# A helical minibinder against gluconokinase, mutation by mutation

The surface covered on this Acetobacteraceae gluconokinase comprised exposed β-strands, flanked by a proline-rich loop and the C-terminal helix. An 86-residue minibinder lay across it, using its second and third helices and the loop between them.

Target sequence: MSLNSSAFSPDHVLPAQPAAHGIAKRLIVVMGVCGSGKTTIAEGLHNELGWPWLDADTLHDTNNIAKMRDGIPLTDLDRKGWLERCHAWLKSCADKNTGGILACSALKRAYRNRLCEQDLNVQFVYLHADEGTLHTRLNARSGHFMPASQLPSQLDTLEPPQPDEPAWSLLTLHQPAEIIAEIMGLLKAKKN

Starting binder: MSERERLEAEAERLEEILDRVEEIFDAKRKAGQLTEEVLRALLKAYEAAYSALYPTYRKLGRTVPPERYARFYSRLLYEYWKARKQ

Backbone model:
């Protein structure tokens, strides 16, 4: 499966979609390692719901971007400001009651806890694929700076959502449209 | 048997498999027997049935899988990761 890499547009806000009738506004974080399809799924949910969406990678500061371009791993200190900005975006969506969809790797429980601070009610959607599938997808994406070389580090960092976390795990072997339809169905079934 | 009836029976069969995997998981967990090998086998069975359920649902015009399957998949993935880490 090939996923769209145009996710670096920070202002992908479309007019509200009439087809979102009956779905209560919520905060959704689409999480997973590189190659899992976070951006494509987040953008697809935006197209269905009309809620603001953002690729968390657009919230890295200039220093983090330079490190990632040079292949230098980000430290926990480097991520602290980034996570603060991600949380601030989610908080703004909650305060305005717009719904919100953030594509964010969110690999550690501590990062997910940070995103939920100030009692934000976040639903995580964990996009899972086995390592072999991820390697195949990333190797098929020639020209993308980060995909295959970053996967071992991201898998080492990954802490899957624990049972007490508000997370739905989805298998990403399906086409993006099928994954989006599944999430839409889960959102419709959840009473608020 | 009509095509709709066939699809309904298939959806029921797949759901039964998913439910049975959760039952086995709970029994093994209570017995202290959630080994990596057991979890790998449960995960393989769960993913096979889970991936077949969505095409069947779509053909039936259903777009709402029970939330419990996505939540249990999270539990199963976490326990497998934890077992491998040990």
């Amino acid at each position: 499966m090939s996923l769209n890499s145009s996710a670096f547009s920070p202002d992908h806000v479309l007019p509200a979609q009439p087809a979102a009738h009956g779905i209560a506004k919520r905060l959704i974080v689409v999480m997973g390692v590189c190659g899992s399809g976070k951006t494509t799924i987040a953008e697809g949910l935006h197209n269905e719901l009309g809620w603001p969406w953002l690729d968390a990678d657009t919230l890295h500061d200039t220093n983090n971007i330079a490190k990632m371009r040079d292949g230098i791993p980000l430290t926990d200190l480097d991520r602290k400001g980034w996570l603060e900005r991600c949380h601030a975006w989610l908080k703004s969506c909650a305060d305005k009651n717009t719904g919100g969809i953030l594509a964010c790797s969110a690999l550690k429980r501590a990062y997910r806890n940070r995103l939920c601070e100030q009692d934000l009610n976040v639903q995580f959607v964990y996009l899972h694929a086995d390592e072999g599938t991820l390697h195949t997808r990333l190797n098929a994406r020639s020209g993308h700076f980060m995909p295959a070389s970053q996967l071992p580090s991201q898998l080492d960092t990954l802490e899957p959502p624990q049972p007490d976390e508000p997370a739905w795990s989805l298998l990403t072997l399906h086409q993006p449209a099928e994954i989006i339809a599944e999430i839409m169905g889960l959102l419709k079934a959840k009473k608020n | 048997m009509s095509e709709r009836e066939r699809l309904e029976a298939e959806a029921e069969r797949l759901e039964e498999i998913l439910d049975r995997v959760e039952e086995i998981f709970d029994a093994k967990r209570k017995a202290g027997q959630l080994t990596e090998e057991v979890l790998r086998a449960l995960l393989k069975a769960y993913e096979a049935a889970y991936s077949a359920l969505y095409p069947t649902y779509r053909k039936l015009g259903r777009t709402v899988p029970p939330e419990r399957y996505a939540r249990f998949y999270s539990r199963l993935l976490y326990e497998y990761w934890k077992a491998r880490k040990q």

Every structure and binding outcome described here was computed, not measured. Each variant was built on the best design so far, the incumbent, and compared with it. All mutations were in the binder, and residues numbered above 100 belong to the target.

## S74D

Ser74, on binder helix 3, hydrogen-bonded to the target backbone at Ala167 and Ser169, and to the Ser169 side chain. The modelled interface after S74D was plausibly far less stable. No reliable binding arrangement emerged, perhaps because aspartate brought a charge against the strand and could not donate hydrogen bonds as the hydroxyl had.

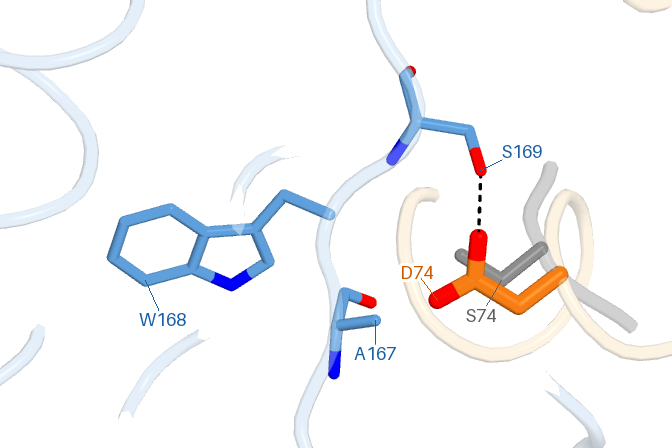
S74D, with the old side chain gray, the new one orange, and target Ala167, Trp168 and Ser169 blue. Only one of the repeated predictions is pictured each time, with dashes for its possible hydrogen bonds; the text counts only contacts that most of the models share.

## S51N/Y54K/R71K

On helix 2, Ser51 contacted target His174, while Tyr54 lay against His174 and hydrogen-bonded to Glu182. Arg71, on helix 3, only grazed the target. When these mutations were introduced, predicted binding was essentially unchanged, and they were not kept. Asn51 hydrogen-bonded to His174, Lys54 formed a salt bridge with Glu182, and Lys71 stayed peripheral. Losing the backbone hydrogen bond between binder Ala70 and target Ser169 may have offset any gain.

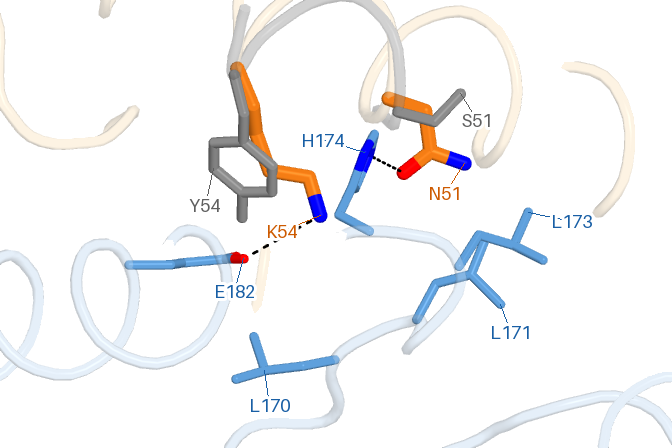
S51N and Y54K near target Leu171, His174 and Glu182.

## L77Y

Leu77, on helix 3, rested against the target strand residues Tyr126 and His128. Carrying L77Y, the binder was predicted to bind far worse than the incumbent. It could not be placed with confidence, which suggested too little room for a long, rigid aromatic side chain.

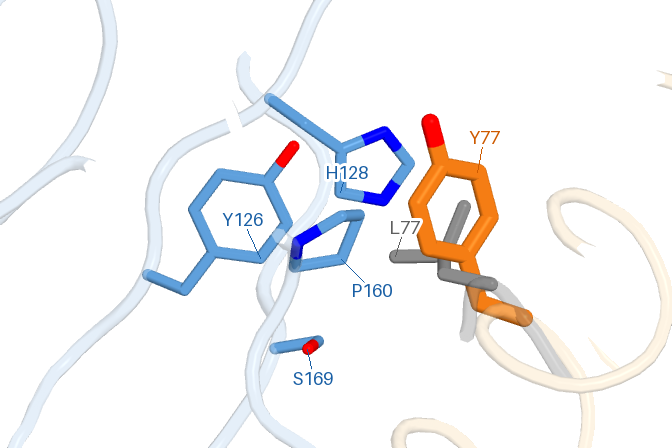
L77Y beside target Tyr126, His128, Pro160 and Ser169.

## A70E

Ala70, on helix 3, sat against target Trp168 and made the backbone hydrogen bond to Ser169. With A70E applied, binding was predicted to be maintained, and alanine stayed. Glutamate still touched Trp168 and bonded to the Ser169 backbone, but binder Glu67 let go of Trp168, as did Val64 of Gly185. The larger residue was apparently accommodated at its neighbours' expense.

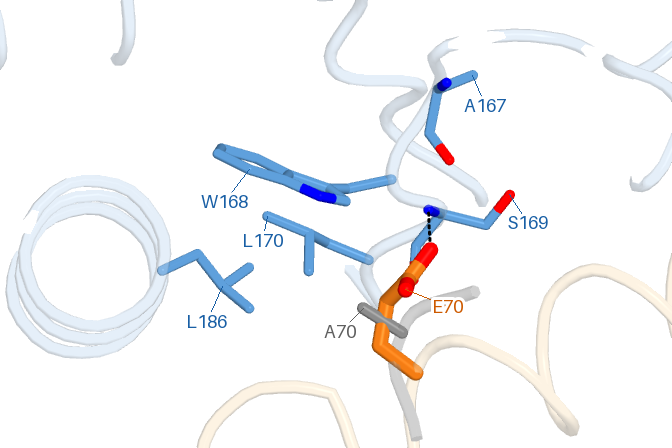
A70E near target Trp168, Ser169 and Leu186.

## L77M

Methionine next replaced the leucine facing target Tyr126 and His128. Following L77M, the computed complex was much less stable, with no dependable geometry. Hydrophobicity alone seemed insufficient here, and leucine's branched shape probably mattered.

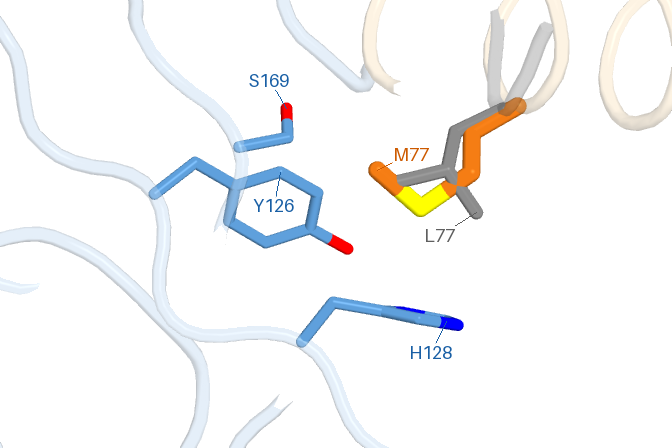
L77M beside target Tyr126, His128 and Ser169.

## R75H/L77A

This helix 3 variant changed Arg75, which leaned on target Pro163, and shortened Leu77 opposite Tyr126 and His128. The interface after R75H/L77A was predicted to be far less stable, and the binder's position became uncertain. Lost leucine packing was a likely cause, although the histidine's share could not be separated.

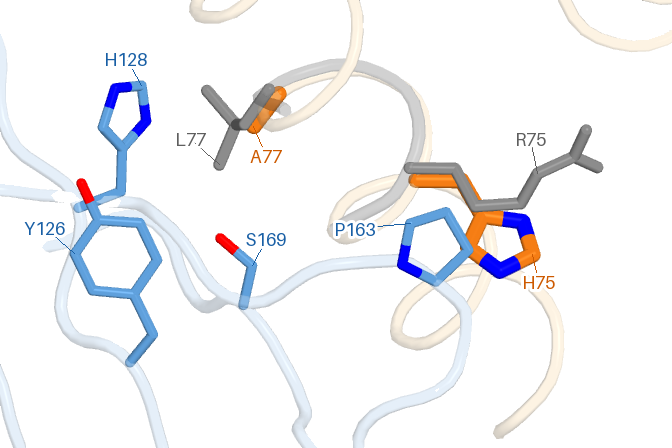
R75H and L77A near target Tyr126, His128 and Pro163.

## A41I

Ala41, on helix 2, had no consistent contact with the target. When A41I was introduced, modelled binding was left much as it was. Isoleucine made no steady contact either, presumably lying too far from the interface, and was not retained.

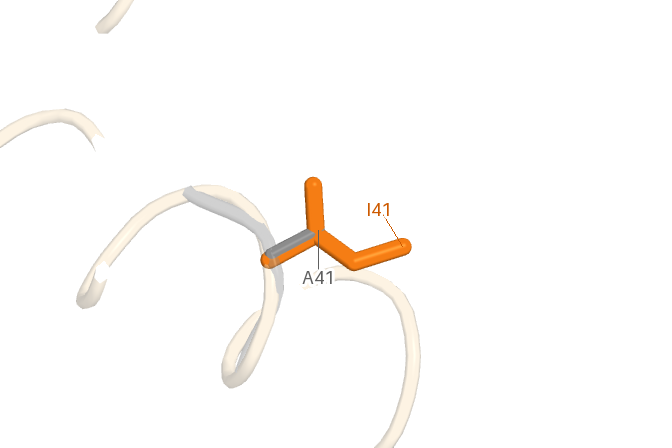
A41I, with no target residue close enough to be drawn.

## Y54F

This mutation removed the hydroxyl from Tyr54, which touched target His174 and hydrogen-bonded to Glu182. Carrying Y54F, the binder was expected to bind like the incumbent, still the starting design. Phenylalanine lay against Glu178 and Glu182 without the hydrogen bond, implying that the hydroxyl had contributed little overall.

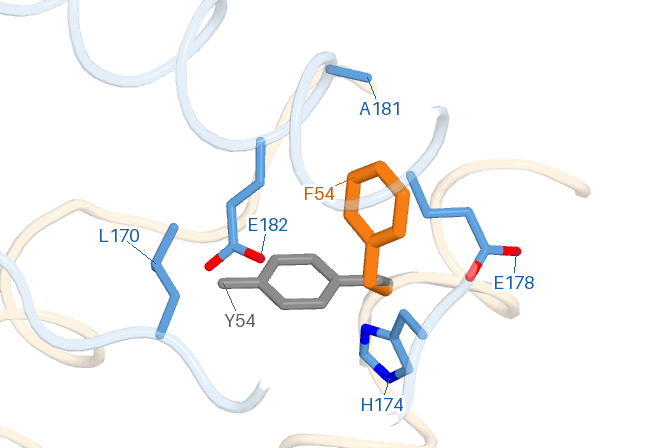
Y54F near target His174, Glu178 and Glu182.

## Y50W

Tyr50, one turn earlier on helix 2, also hydrogen-bonded to target Glu182. With Y50W applied, predicted binding was enhanced, and this variant became the incumbent. Tryptophan kept that bond and reached Leu170, while binder Tyr73 gained contact with His128. The indole probably helped by covering more nonpolar surface while still offering a hydrogen-bond donor.

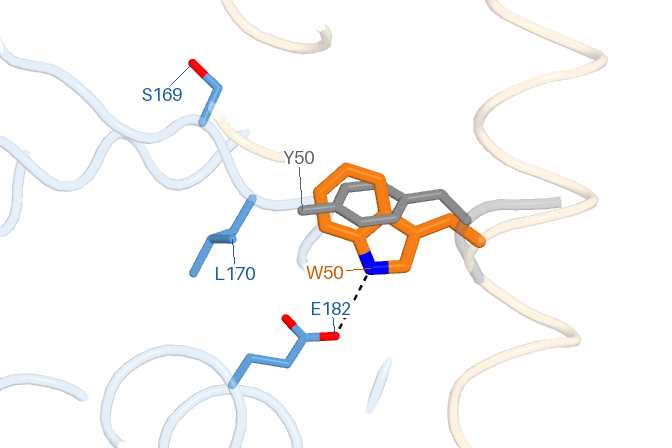
Y50W beside target Ser169, Leu170 and Glu182.

## A70Q

In the Trp50 background, Ala70 still met target Trp168 and the Ser169 backbone. Following A70Q, the modelled complex was less stable. Glutamine touched Trp168 but bonded to the Ala167 backbone instead. Despite new contacts from binder Val64 and Tyr78, Trp50 lost Leu170, and Glu67 lost its Trp168 hydrogen bond and Leu186 packing. The extra bulk may have shifted the binder's seating.

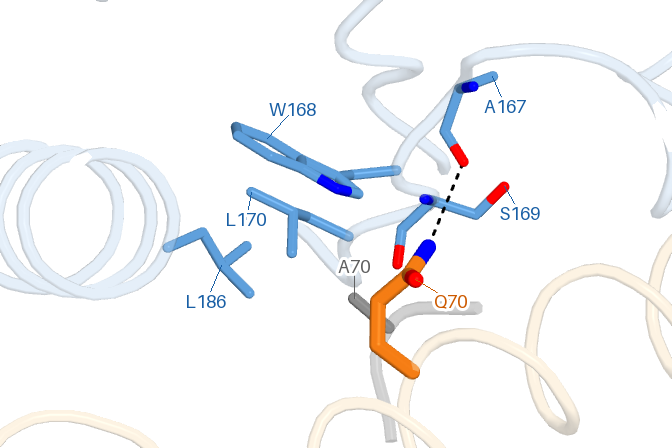
A70Q near target Ala167, Trp168 and Ser169.

## A70K

Lysine then replaced the same alanine beside target Trp168 and Ser169. The computed interface after A70K was plausibly far less stable, and no convincing placement remained. Since glutamate had been tolerated, albeit before Y50W, size was unlikely to be the whole explanation, and positive charge may have added to the cost.

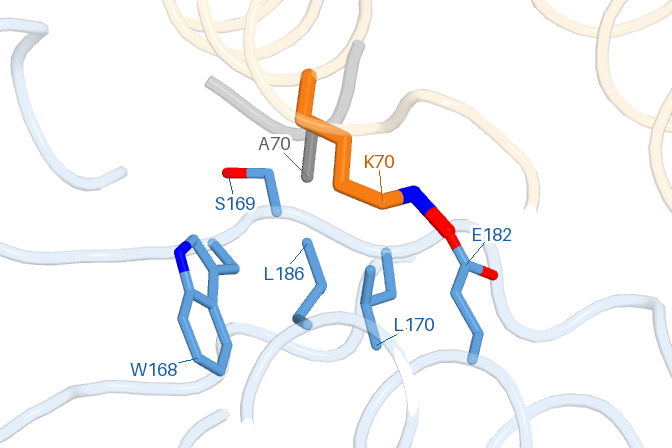
A70K near target Trp168, Ser169 and Leu170.

## R71M/S74M

In this incumbent, Arg71 hydrogen-bonded to the target backbone at Pro163 and Ala167, and Ser74 held Ala167 and Ser169. When R71M/S74M was introduced, predicted binding was weakened. Met71 scarcely reached the target, while Met74 lay against Pro161, Pro163, Ala167 and Ser169. Binder Trp50, Tyr54 and Ala70 also lost hydrogen bonds. Nonpolar packing apparently could not replace the polar network, though neither mutation could be blamed alone.

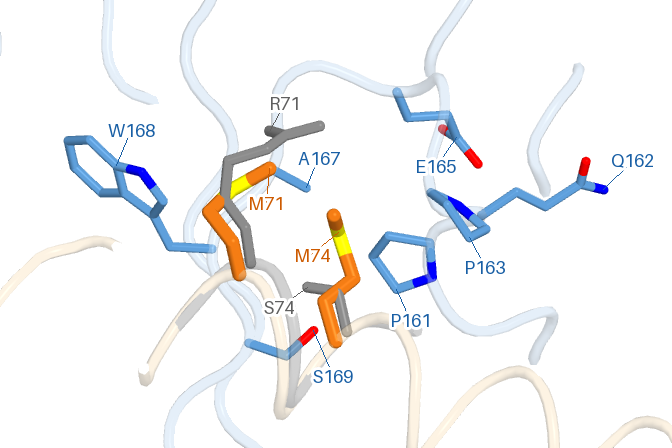
R71M and S74M near target Pro161, Pro163, Ala167 and Ser169.

## R58Q/L77Y

Arg58, on helix 2, formed a salt bridge with target Glu178, and Leu77 still rested on Tyr126 and His128. Carrying R58Q/L77Y, the binder was expected to bind far worse than the incumbent. No trustworthy complex emerged. L77Y alone had done the same earlier, so it probably sufficed, leaving the effect of R58Q unknown.

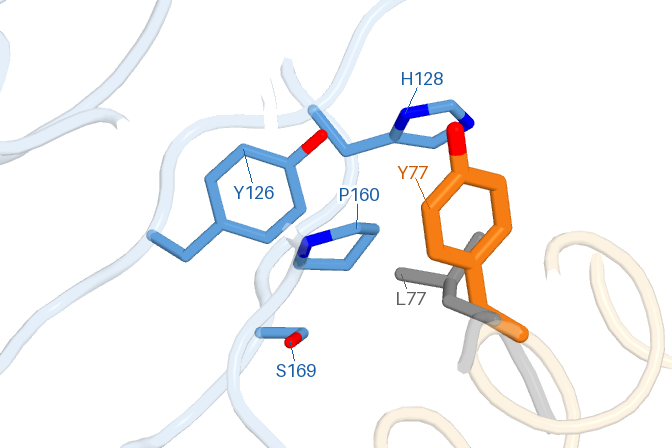
L77Y with target Tyr126, His128, Pro160 and Ser169.

## P65V/S74T

Pro65, in the binder loop, only brushed target Glu182 and Leu186, while Ser74 hydrogen-bonded to Ala167 and Ser169. With P65V/S74T applied, modelled binding was enhanced, and both mutations were carried forward. Val65 settled against Glu182. Thr74 preserved serine's hydrogen bonds and added contact with Pro161, as would suit a residue offering both a hydroxyl and a methyl. Either mutation, or both, could have supplied the gain.

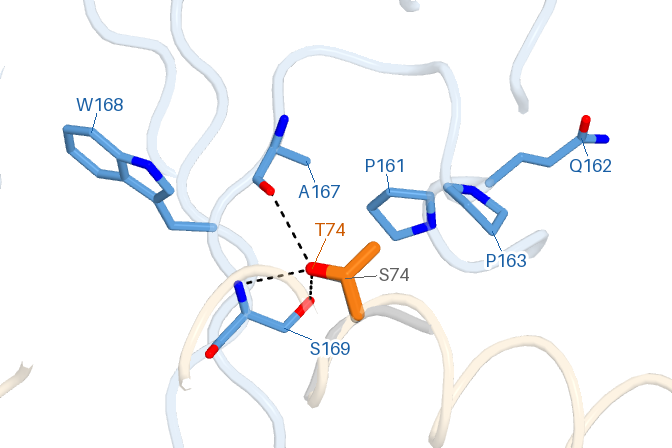
S74T beside target Pro161, Ala167 and Ser169.

## Y54R

Tyr54 now lay against target His174 and Glu182. Following Y54R, the complex was predicted to be more stable, and arginine joined the incumbent. It kept both contacts, formed a salt bridge with Glu182, and reached Leu171, hydrogen-bonding to its backbone. Lysine had made the salt bridge without a net gain, though among other mutations, so the advantage may have come from the guanidinium engaging carboxylate and backbone together.

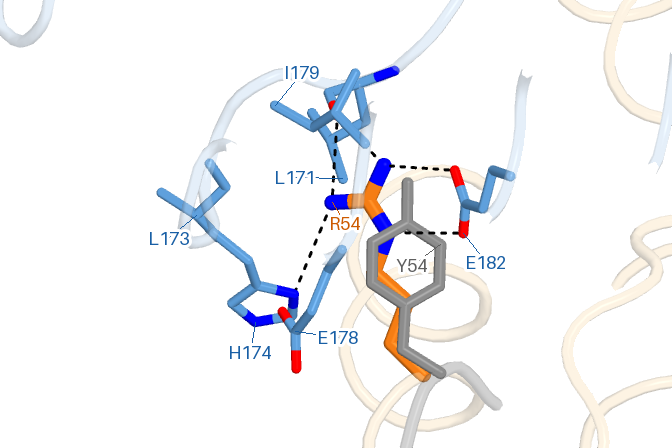
Y54R near target Leu171, His174 and Glu182.

## P55E/P66S/R75M

Pro55, on helix 2, had no lasting target contact, Pro66 in the loop skimmed Leu186, and Arg75 leaned on Pro163. The modelled interface after P55E/P66S/R75M was plausibly more stable, and all three were kept.

Contacts at the mutated positions were unchanged and did not explain the result. Elsewhere, binder Thr63 met Glu182 and Val65 moved from Glu182 to Gly185 and Leu186, while Trp50 lost its hydrogen bond and Arg54 its Leu171 packing. Removing the prolines may have relaxed the helix and loop, but no mutation was tested alone.

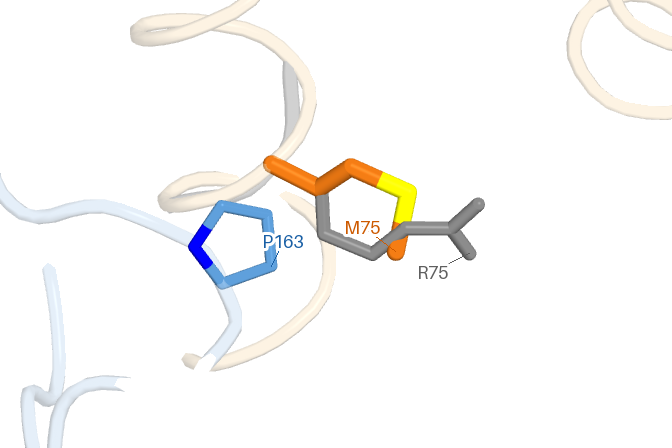
R75M beside target Pro163.

## Y50W/Y54R/P55E/P65V/P66S/S74T/R75M

This last incumbent was the best design overall, with a confidently modelled interface and far better predicted binding than the start.

Final binder: MSERERLEAEAERLEEILDRVEEIFDAKRKAGQLTEEVLRALLKAYEAAWSALRETYRKLGRTVVSERYARFYTMLLYEYWKARKQ

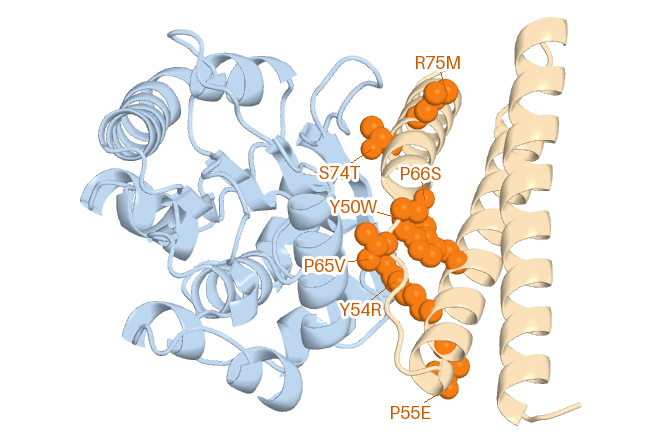
The final complex, with the target pale blue, the binder pale orange, and side chains that differ from the start as orange spheres.

## What this target wants from a binder

The predictions favored a close fit of helix 3 against the target strands. That meant leucine at 77 against Tyr126 and His128, a small hydroxyl residue at 74 for Ala167 and Ser169, and alanine at 70 beside Trp168. Arg71 bonded to the target backbone, and either methionine or arginine at 75 covered Pro163. Binder Tyr73 covered the strands, Tyr78 and Trp81 lined the proline-rich loop, and Glu67 paired with Lys190, although these four were never varied.

On helix 2, the models preferred tryptophan at 50 over target Leu170 and arginine at 54 between Glu182 and the Leu171 backbone. The best design also had valine at 65 against the target helix and no proline at 55 or 66, choices supported only in combination.

The predictions argued against tyrosine, methionine and probably alanine at 77, aspartate at 74, glutamine or lysine at 70, and trading the hydrogen bonds at 71 and 74 together for nonpolar bulk.